User: The target is the bacterial small ribosomal subunit protein bS16: MAVKIRLQRYGSKKRPFYRLVAADSRNKRDGRYLEIIGTYNPLTEPATVKIDEDKAQRWLAEGAQVTDTVKNLFKNAGITKKVN

The starting binder is a nanobody: QVQLQESGGGLVQAGGSLRLSCAASGHTSRISLMGWFRQAPGKEREFVGAIRRSSSRTSYADSVKDRFTISRDNAKNTVYLEMNNLKPEDTAVYYCAADSQIILATYIPSAWAYWGQGTQVTVSS

Predicted complex (target, then binder):
Amino acid sequence: MAVKIRLQRYGSKKRPFYRLVAADSRNKRDGRYLEIIGTYNPLTEPATVKIDEDKAQRWLAEGAQVTDTVKNLFKNAGITKKVN
Amino acid sequence: QVQLQESGGGLVQAGGSLRLSCAASGHTSRISLMGWFRQAPGKEREFVGAIRRSSSRTSYADSVKDRFTISRDNAKNTVYLEMNNLKPEDTAVYYCAADSQIILATYIPSAWAYWGQGTQVTVSS
């Protein structure tokens, strides 16, 4: 199974809110994910990002790929592909 | 639920030192981030510094980074703020904060889930 870590829109049109999710890259339908890893709230200034480091590291260690946006978020958070 | 309790505040002369403690209780195994904010009368709550549980990585506000040190004791679920060379401008209520996740933009108070009651630090000239 090829896993990708990506943002998934969750909020409404007026109040967008995103989940950081691990998902099967072959299945891109909205609402399908394996695990929620964090959140992104674009409505604060600056935008607020919260990431569960343990979950992120586990998926990266299992070979999950990341979208370009998530790559930047992990870089800014100091999250690497190292287990524990 | 996580509860935070600060201690160690008080009155100190300018140039002096204090060490604040923040003990966490409840579901503490989920805490990933602990930190300190402060609020002077008539001012907004201001970020002081933070420490990660996993890496002991610290960050500090520019106004304090050469004078304040954050450390922790994981066995006691306690974080410390060691304040040196205190100035009257450091007078404030100091709050401990915590979160179960890594926060980008740590200086935003509304991003943090758990807060202590605060402890008063007063620096006289």

How does it sit?

Model: Every structure here is computed, and every verdict on binding is a prediction from a modelled interface, not a measurement. Numbering runs sequentially along each chain, without an antibody scheme.

The binder's CDR3 lies along a target strand, with Ile102 and Leu104 making backbone hydrogen bonds to target Ile51 and Val49. Its Asp99 forms a salt bridge with target Lys50, which Gln101, Ile103 and Ala111 also contact. Its Tyr107 and Ile108 rest on the target's Pro46 loop. From CDR1 and CDR2, Arg30, Arg52 and Ser54 reach target Asp52, Ala77 and Glu53, respectively.

User: What happens to binding when the binder carries Q101H/A105G?

Model: It probably improves, making this mutant the running best. His101 keeps glutamine's contacts with target Lys50 and Ile51 and adds Asp52, while Gly105, like alanine, only grazes the target loop. Binder Ile102 gains target Ile79, and Tyr107 eases off target Pro46. Neither substitution can be credited alone.

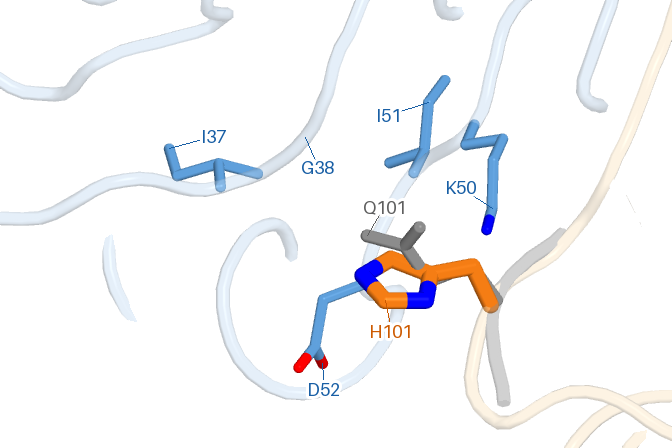
Q101H near target Lys50, Ile51 and Asp52, with the old side chain gray, the new one orange and target residues blue. These views use one predicted model apiece and draw its polar contacts as dashes; the text counts only contacts that most of the models share.

User: Would you expect G105Y to loosen its hold?

Model: Yes, the predicted hold loosens, so Gly105 stays. Tyrosine settles against target Pro46, as does binder Ile108, so added contact is not enough. Perhaps this part of CDR3 prefers a small, flexible residue.

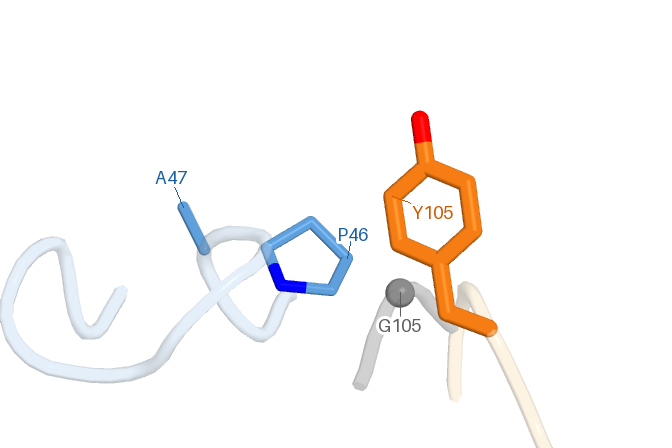
G105Y beside target Pro46 and Ala47.

User: Does I103Y reduce binding?

Model: Yes, predicted binding falls sharply. Ile103 lies against target Lys50, whereas the mutant has no reliable docking arrangement. The larger ring may not fit beside the paired backbones.

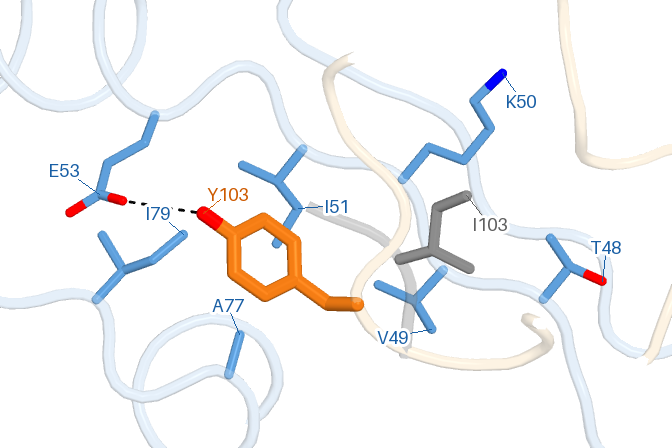
I103Y with target Val49, Lys50 and Ile51.

User: Is I102S/A111L likely to be harmful?

Model: Yes, likely very harmful. Ile102 touches target Ile51, Glu53 and Ile79, and Ala111's backbone bonds to target Lys50, but the mutant cannot be placed with confidence. Serine may remove needed packing, or leucine may crowd the interface.

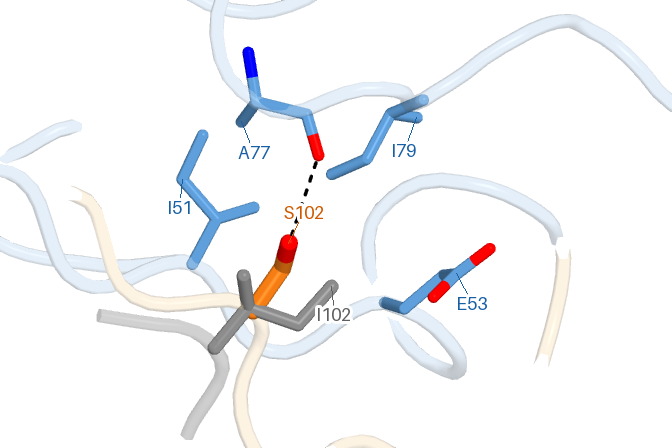
I102S near target Ile51, Glu53 and Ile79.

User: What does R30K/T106N do to the strength of the complex?

Model: Nothing notable is predicted, and neither substitution is kept. Arg30 now only brushes target Asp52, and lysine makes no lasting contact. Thr106 hydrogen-bonds to target Glu45, Pro46 and Thr48, while asparagine retains only Pro46, suggesting that the other bonds matter little.

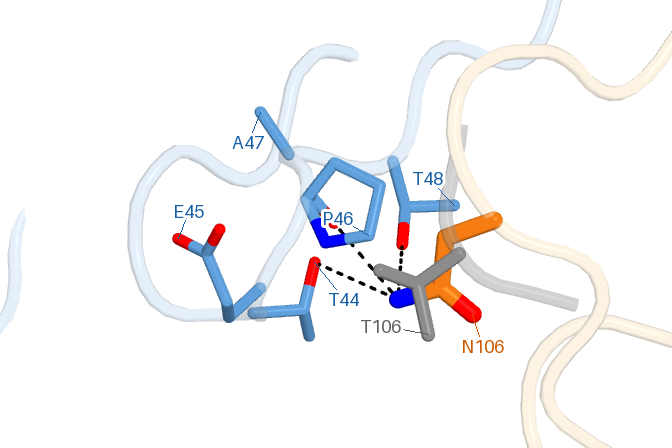
T106N beside target Glu45, Pro46 and Thr48.

User: How does binding respond to L104Q/T106D?

Model: It probably deteriorates. Gln104 keeps the backbone bond to target Val49 and adds a bond to Ala47, but gives up leucine's packing on the helix at Asn76 and Ala77. Asp106 loses the loop bonds, and binder Arg52 loses a salt bridge to target Glu53. Either substitution could be responsible.

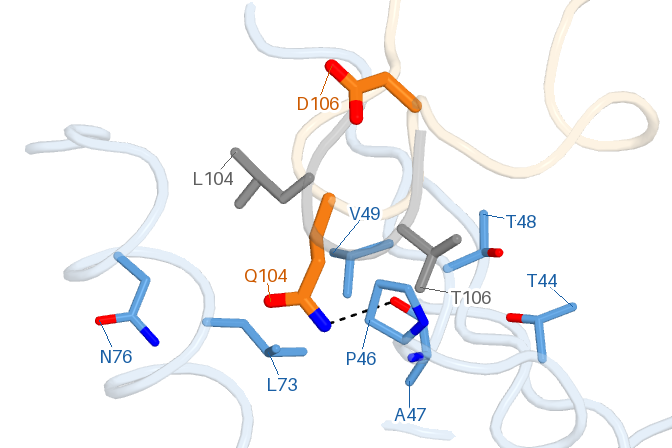
L104Q/T106D with target Pro46, Ala47, Val49 and Asn76.

User: Would you expect I108V to loosen the hold?

Model: No, it is predicted to tighten it, and this becomes the running best. Isoleucine only skims target Thr44 and Thr48, whereas valine nestles against both and Pro46. Binder Ala111 also gains target Thr48. Being one carbon smaller may let the loops sit closer.

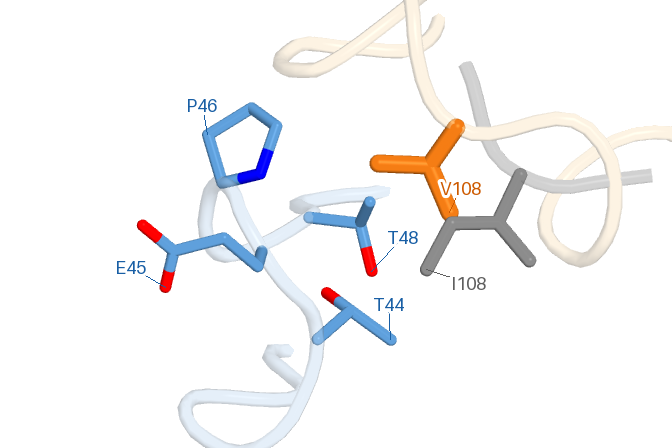
I108V among target Thr44, Pro46 and Thr48.

User: Does S54T reduce binding?

Model: No, predicted binding holds, and Ser54 stays. Serine's hydrogen bond to target Glu53 fades to a glancing contact with threonine, so that bond appears dispensable.

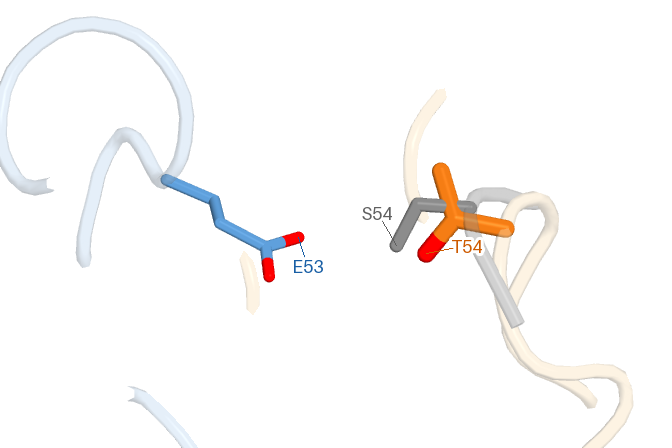
S54T beside target Glu53.

User: Is I103H/V108Q likely to be harmful?

Model: Yes, the predicted damage is large. His103 still meets target Lys50, but the longer, polar Gln108 abandons valine's contacts, and binder Ala111 loses target Thr48. A new bond from binder Arg57 to target Asn76 does not compensate. Lost loop packing is a plausible cause, though histidine may contribute.

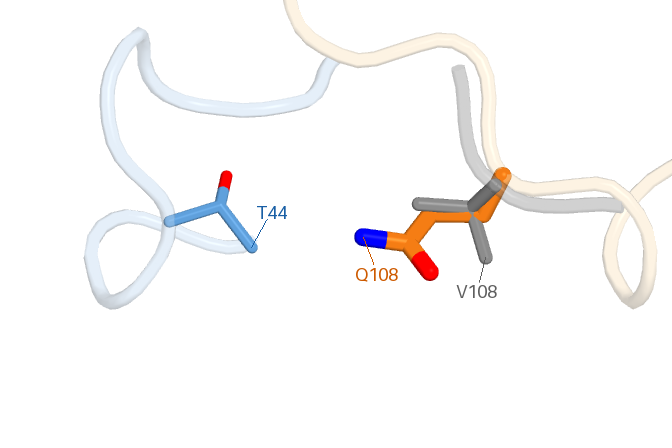
V108Q near target Thr44, with the old binder laid onto the new pose.

User: What does L33A do to the strength of the complex?

Model: Nothing notable in the prediction, so Leu33 stays. Neither side chain at this CDR1 position has a stable target contact. Binder Ile103 slips off target Lys50 without evident cost.

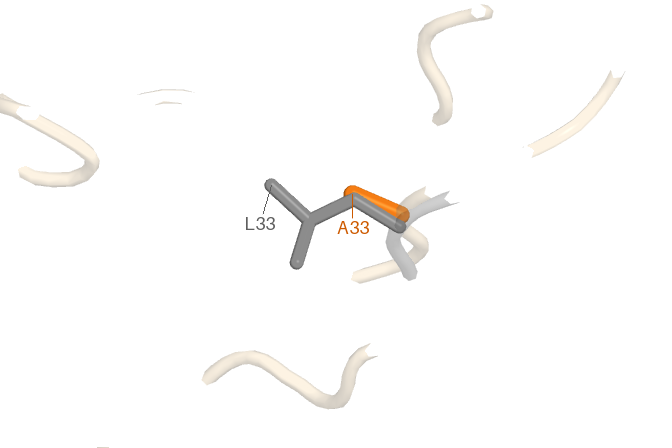
L33A, with no target residue close enough to draw.

User: What happens to binding with D99G?

Model: It probably deteriorates severely. Glycine removes the carboxylate that pairs with target Lys50, and no dependable pose remains. The salt bridge looks like an anchor, although glycine could also make CDR3 too flexible.

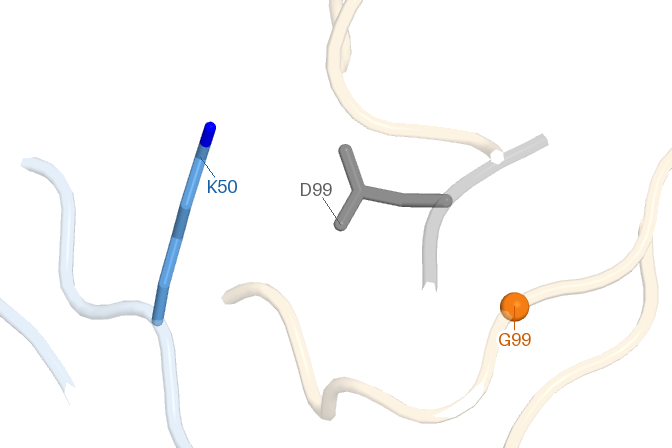
D99G beside target Lys50.

User: Would you expect L104I to loosen the hold?

Model: No, the modelled hold is about the same, and Leu104 stays. Isoleucine loses target Leu73 but keeps the backbone bond and the packing on Val49, Asn76 and Ala77. Either branched hydrophobe seems to suit this patch between strand and helix.

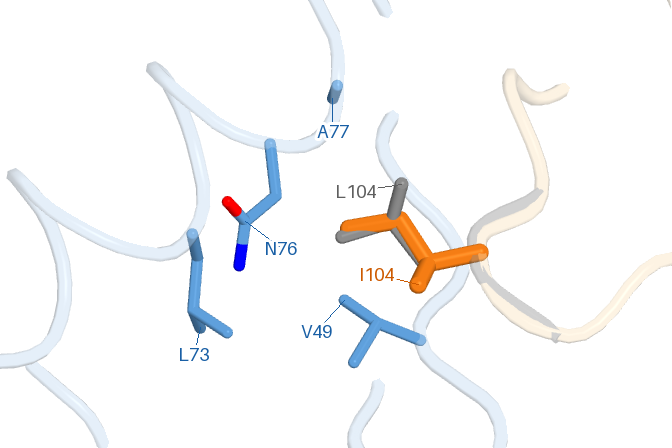
L104I among target Val49, Leu73, Asn76 and Ala77.

User: Does R52L/L104M reduce binding?

Model: Yes, predicted binding drops. Met104 preserves leucine's contacts, while binder Leu52 cannot make arginine's hydrogen bond to the target's Ala77 backbone. That points toward the missing arginine, without isolating it.

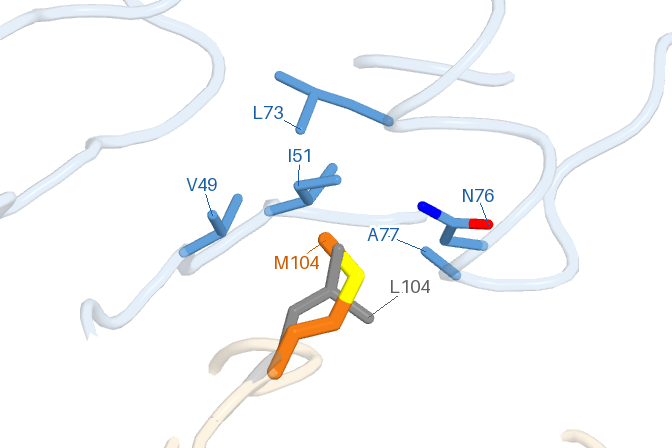
L104M with target Val49, Leu73, Asn76 and Ala77.

User: Is I102P likely to be harmful?

Model: Yes, likely severely. Ile102 pairs with the backbone of target Ile51 and leans on Glu53, while the mutant finds no convincing pose. Proline lacks a backbone NH and restricts the chain's shape, which probably disrupts that pairing.

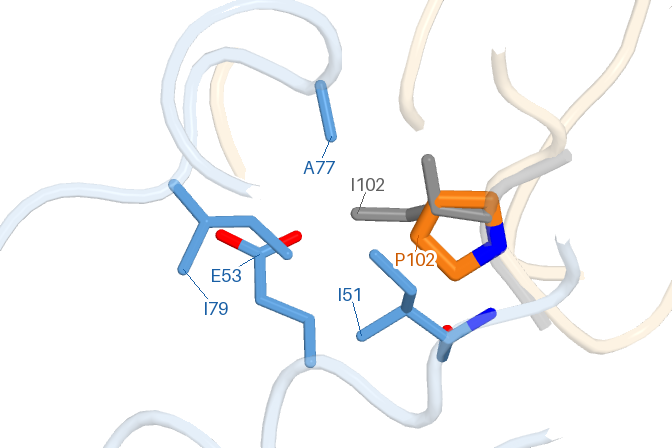
I102P near target Ile51 and Glu53.

User: What does V108A do to the strength of the complex?

Model: It is predicted to weaken it. Alanine loses target Thr44, Pro46 and Thr48, and binder Leu104 and Ala111 also shed packing, although Thr106 regains bonds to the target loop. Alanine seems too short for a spot where isoleucine is a little bulky.

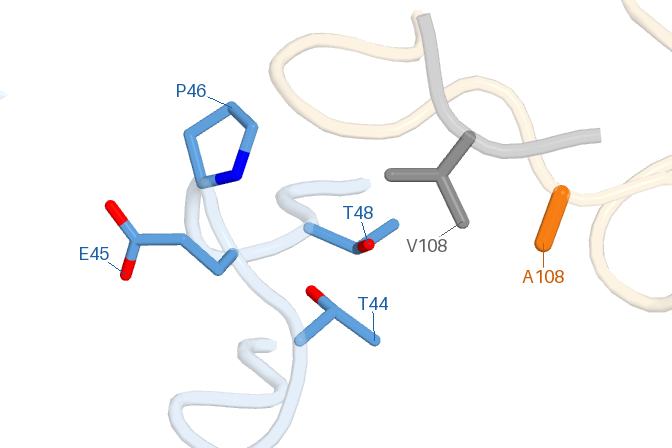
V108A near target Thr44, Pro46 and Thr48.

User: What happens to binding with L104Q/A111F?

Model: It probably deteriorates. Gln104 keeps its backbone pairing but trades leucine's packing for a hydrogen bond to target Asn76. Phe111 retains alanine's contacts, yet binder Val108 comes away from the target loop, despite new contacts from Arg57 and Thr106. Both mutants containing Gln104 fare worse, though neither tests it alone.

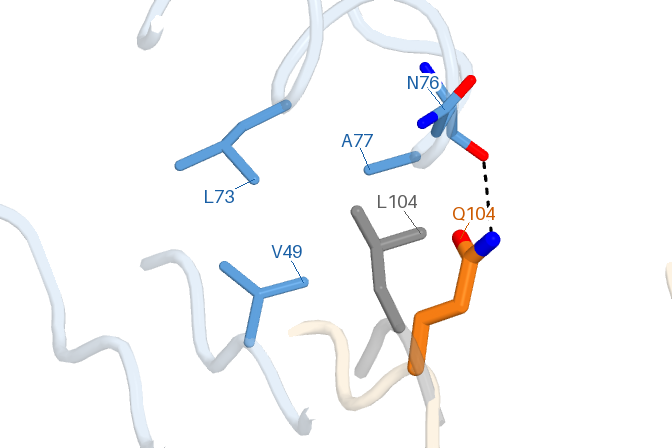
L104Q with target Val49, Leu73, Asn76 and Ala77.

User: Would you expect T106A to loosen the hold?

Model: No, the predicted hold is unchanged, and the running best stands. Thr106 has no persistent target contact in that design, and neither does alanine, so the hydroxyl seems unnecessary.

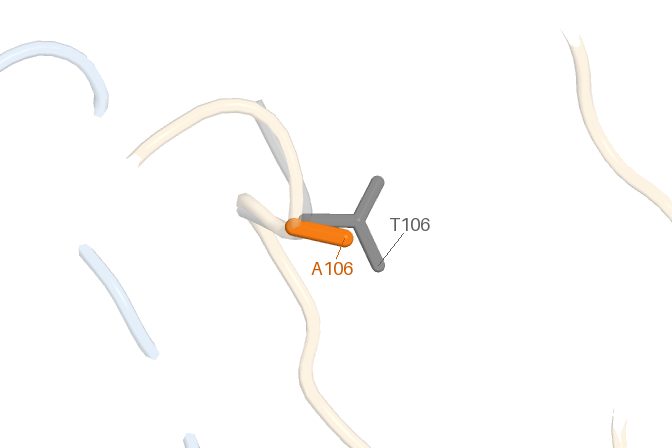
T106A, with no target residue near enough to show.

User: Does T106A/Y107T reduce binding?

Model: No, predicted binding increases, and both substitutions are kept. Ala106 remains clear of the target, and Thr107, like tyrosine, only brushes target Pro46. Since T106A alone is neutral, Y107T probably supplies the gain, at least alongside alanine. The contacts do not explain why.

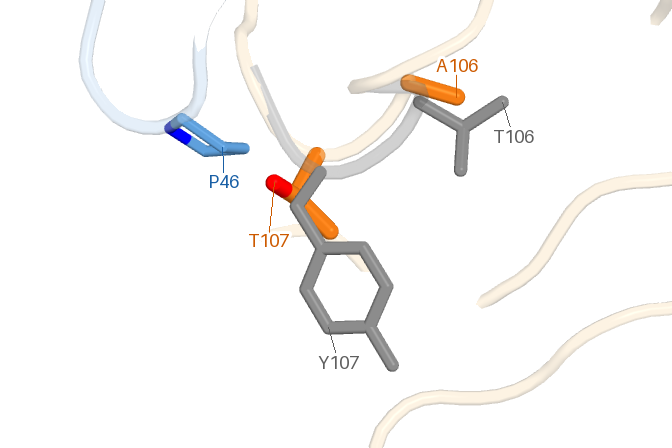
T106A/Y107T near target Pro46.

User: Which design is best overall, and what does this target want?

Model: The best carries Q101H/A105G/T106A/Y107T/I108V, with a confidently modelled interface and far better predicted binding than the start: QVQLQESGGGLVQAGGSLRLSCAASGHTSRISLMGWFRQAPGKEREFVGAIRRSSSRTSYADSVKDRFTISRDNAKNTVYLEMNNLKPEDTAVYYCAADSHIILGATVPSAWAYWGQGTQVTVSS

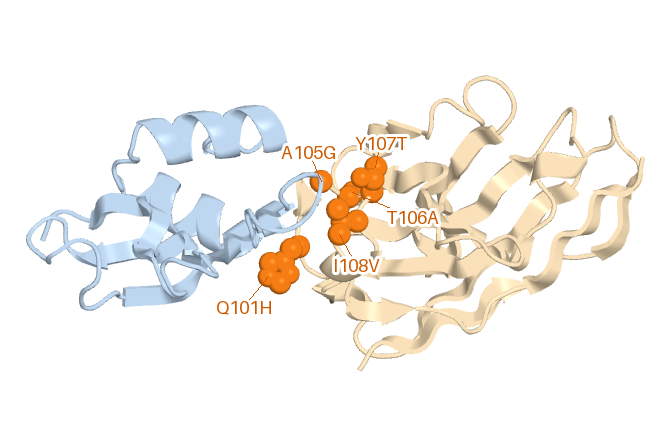
The final complex, with the target pale blue, the binder pale orange and the changed side chains as orange spheres.

The predictions favor a CDR3 that pairs its backbone at 102 and 104 with target Ile51 and Val49, and sets the acidic Asp99 against target Lys50. Around that core, they favor isoleucine at binder positions 102 and 103, leucine or isoleucine at 104 facing the target helix, and a compact valine at 108 on the Pro46 loop. The best design also has His101 beside target Asp52, Arg52 reaching target Glu53 and Ala77, and small residues at 105 to 107 and 111.

They argue against glycine at 99, proline at 102, tyrosine at 103 or 105, and alanine at 108. Glutamine at 104 or 108 and bulk at 111 are also suspect, though seen only in double mutants.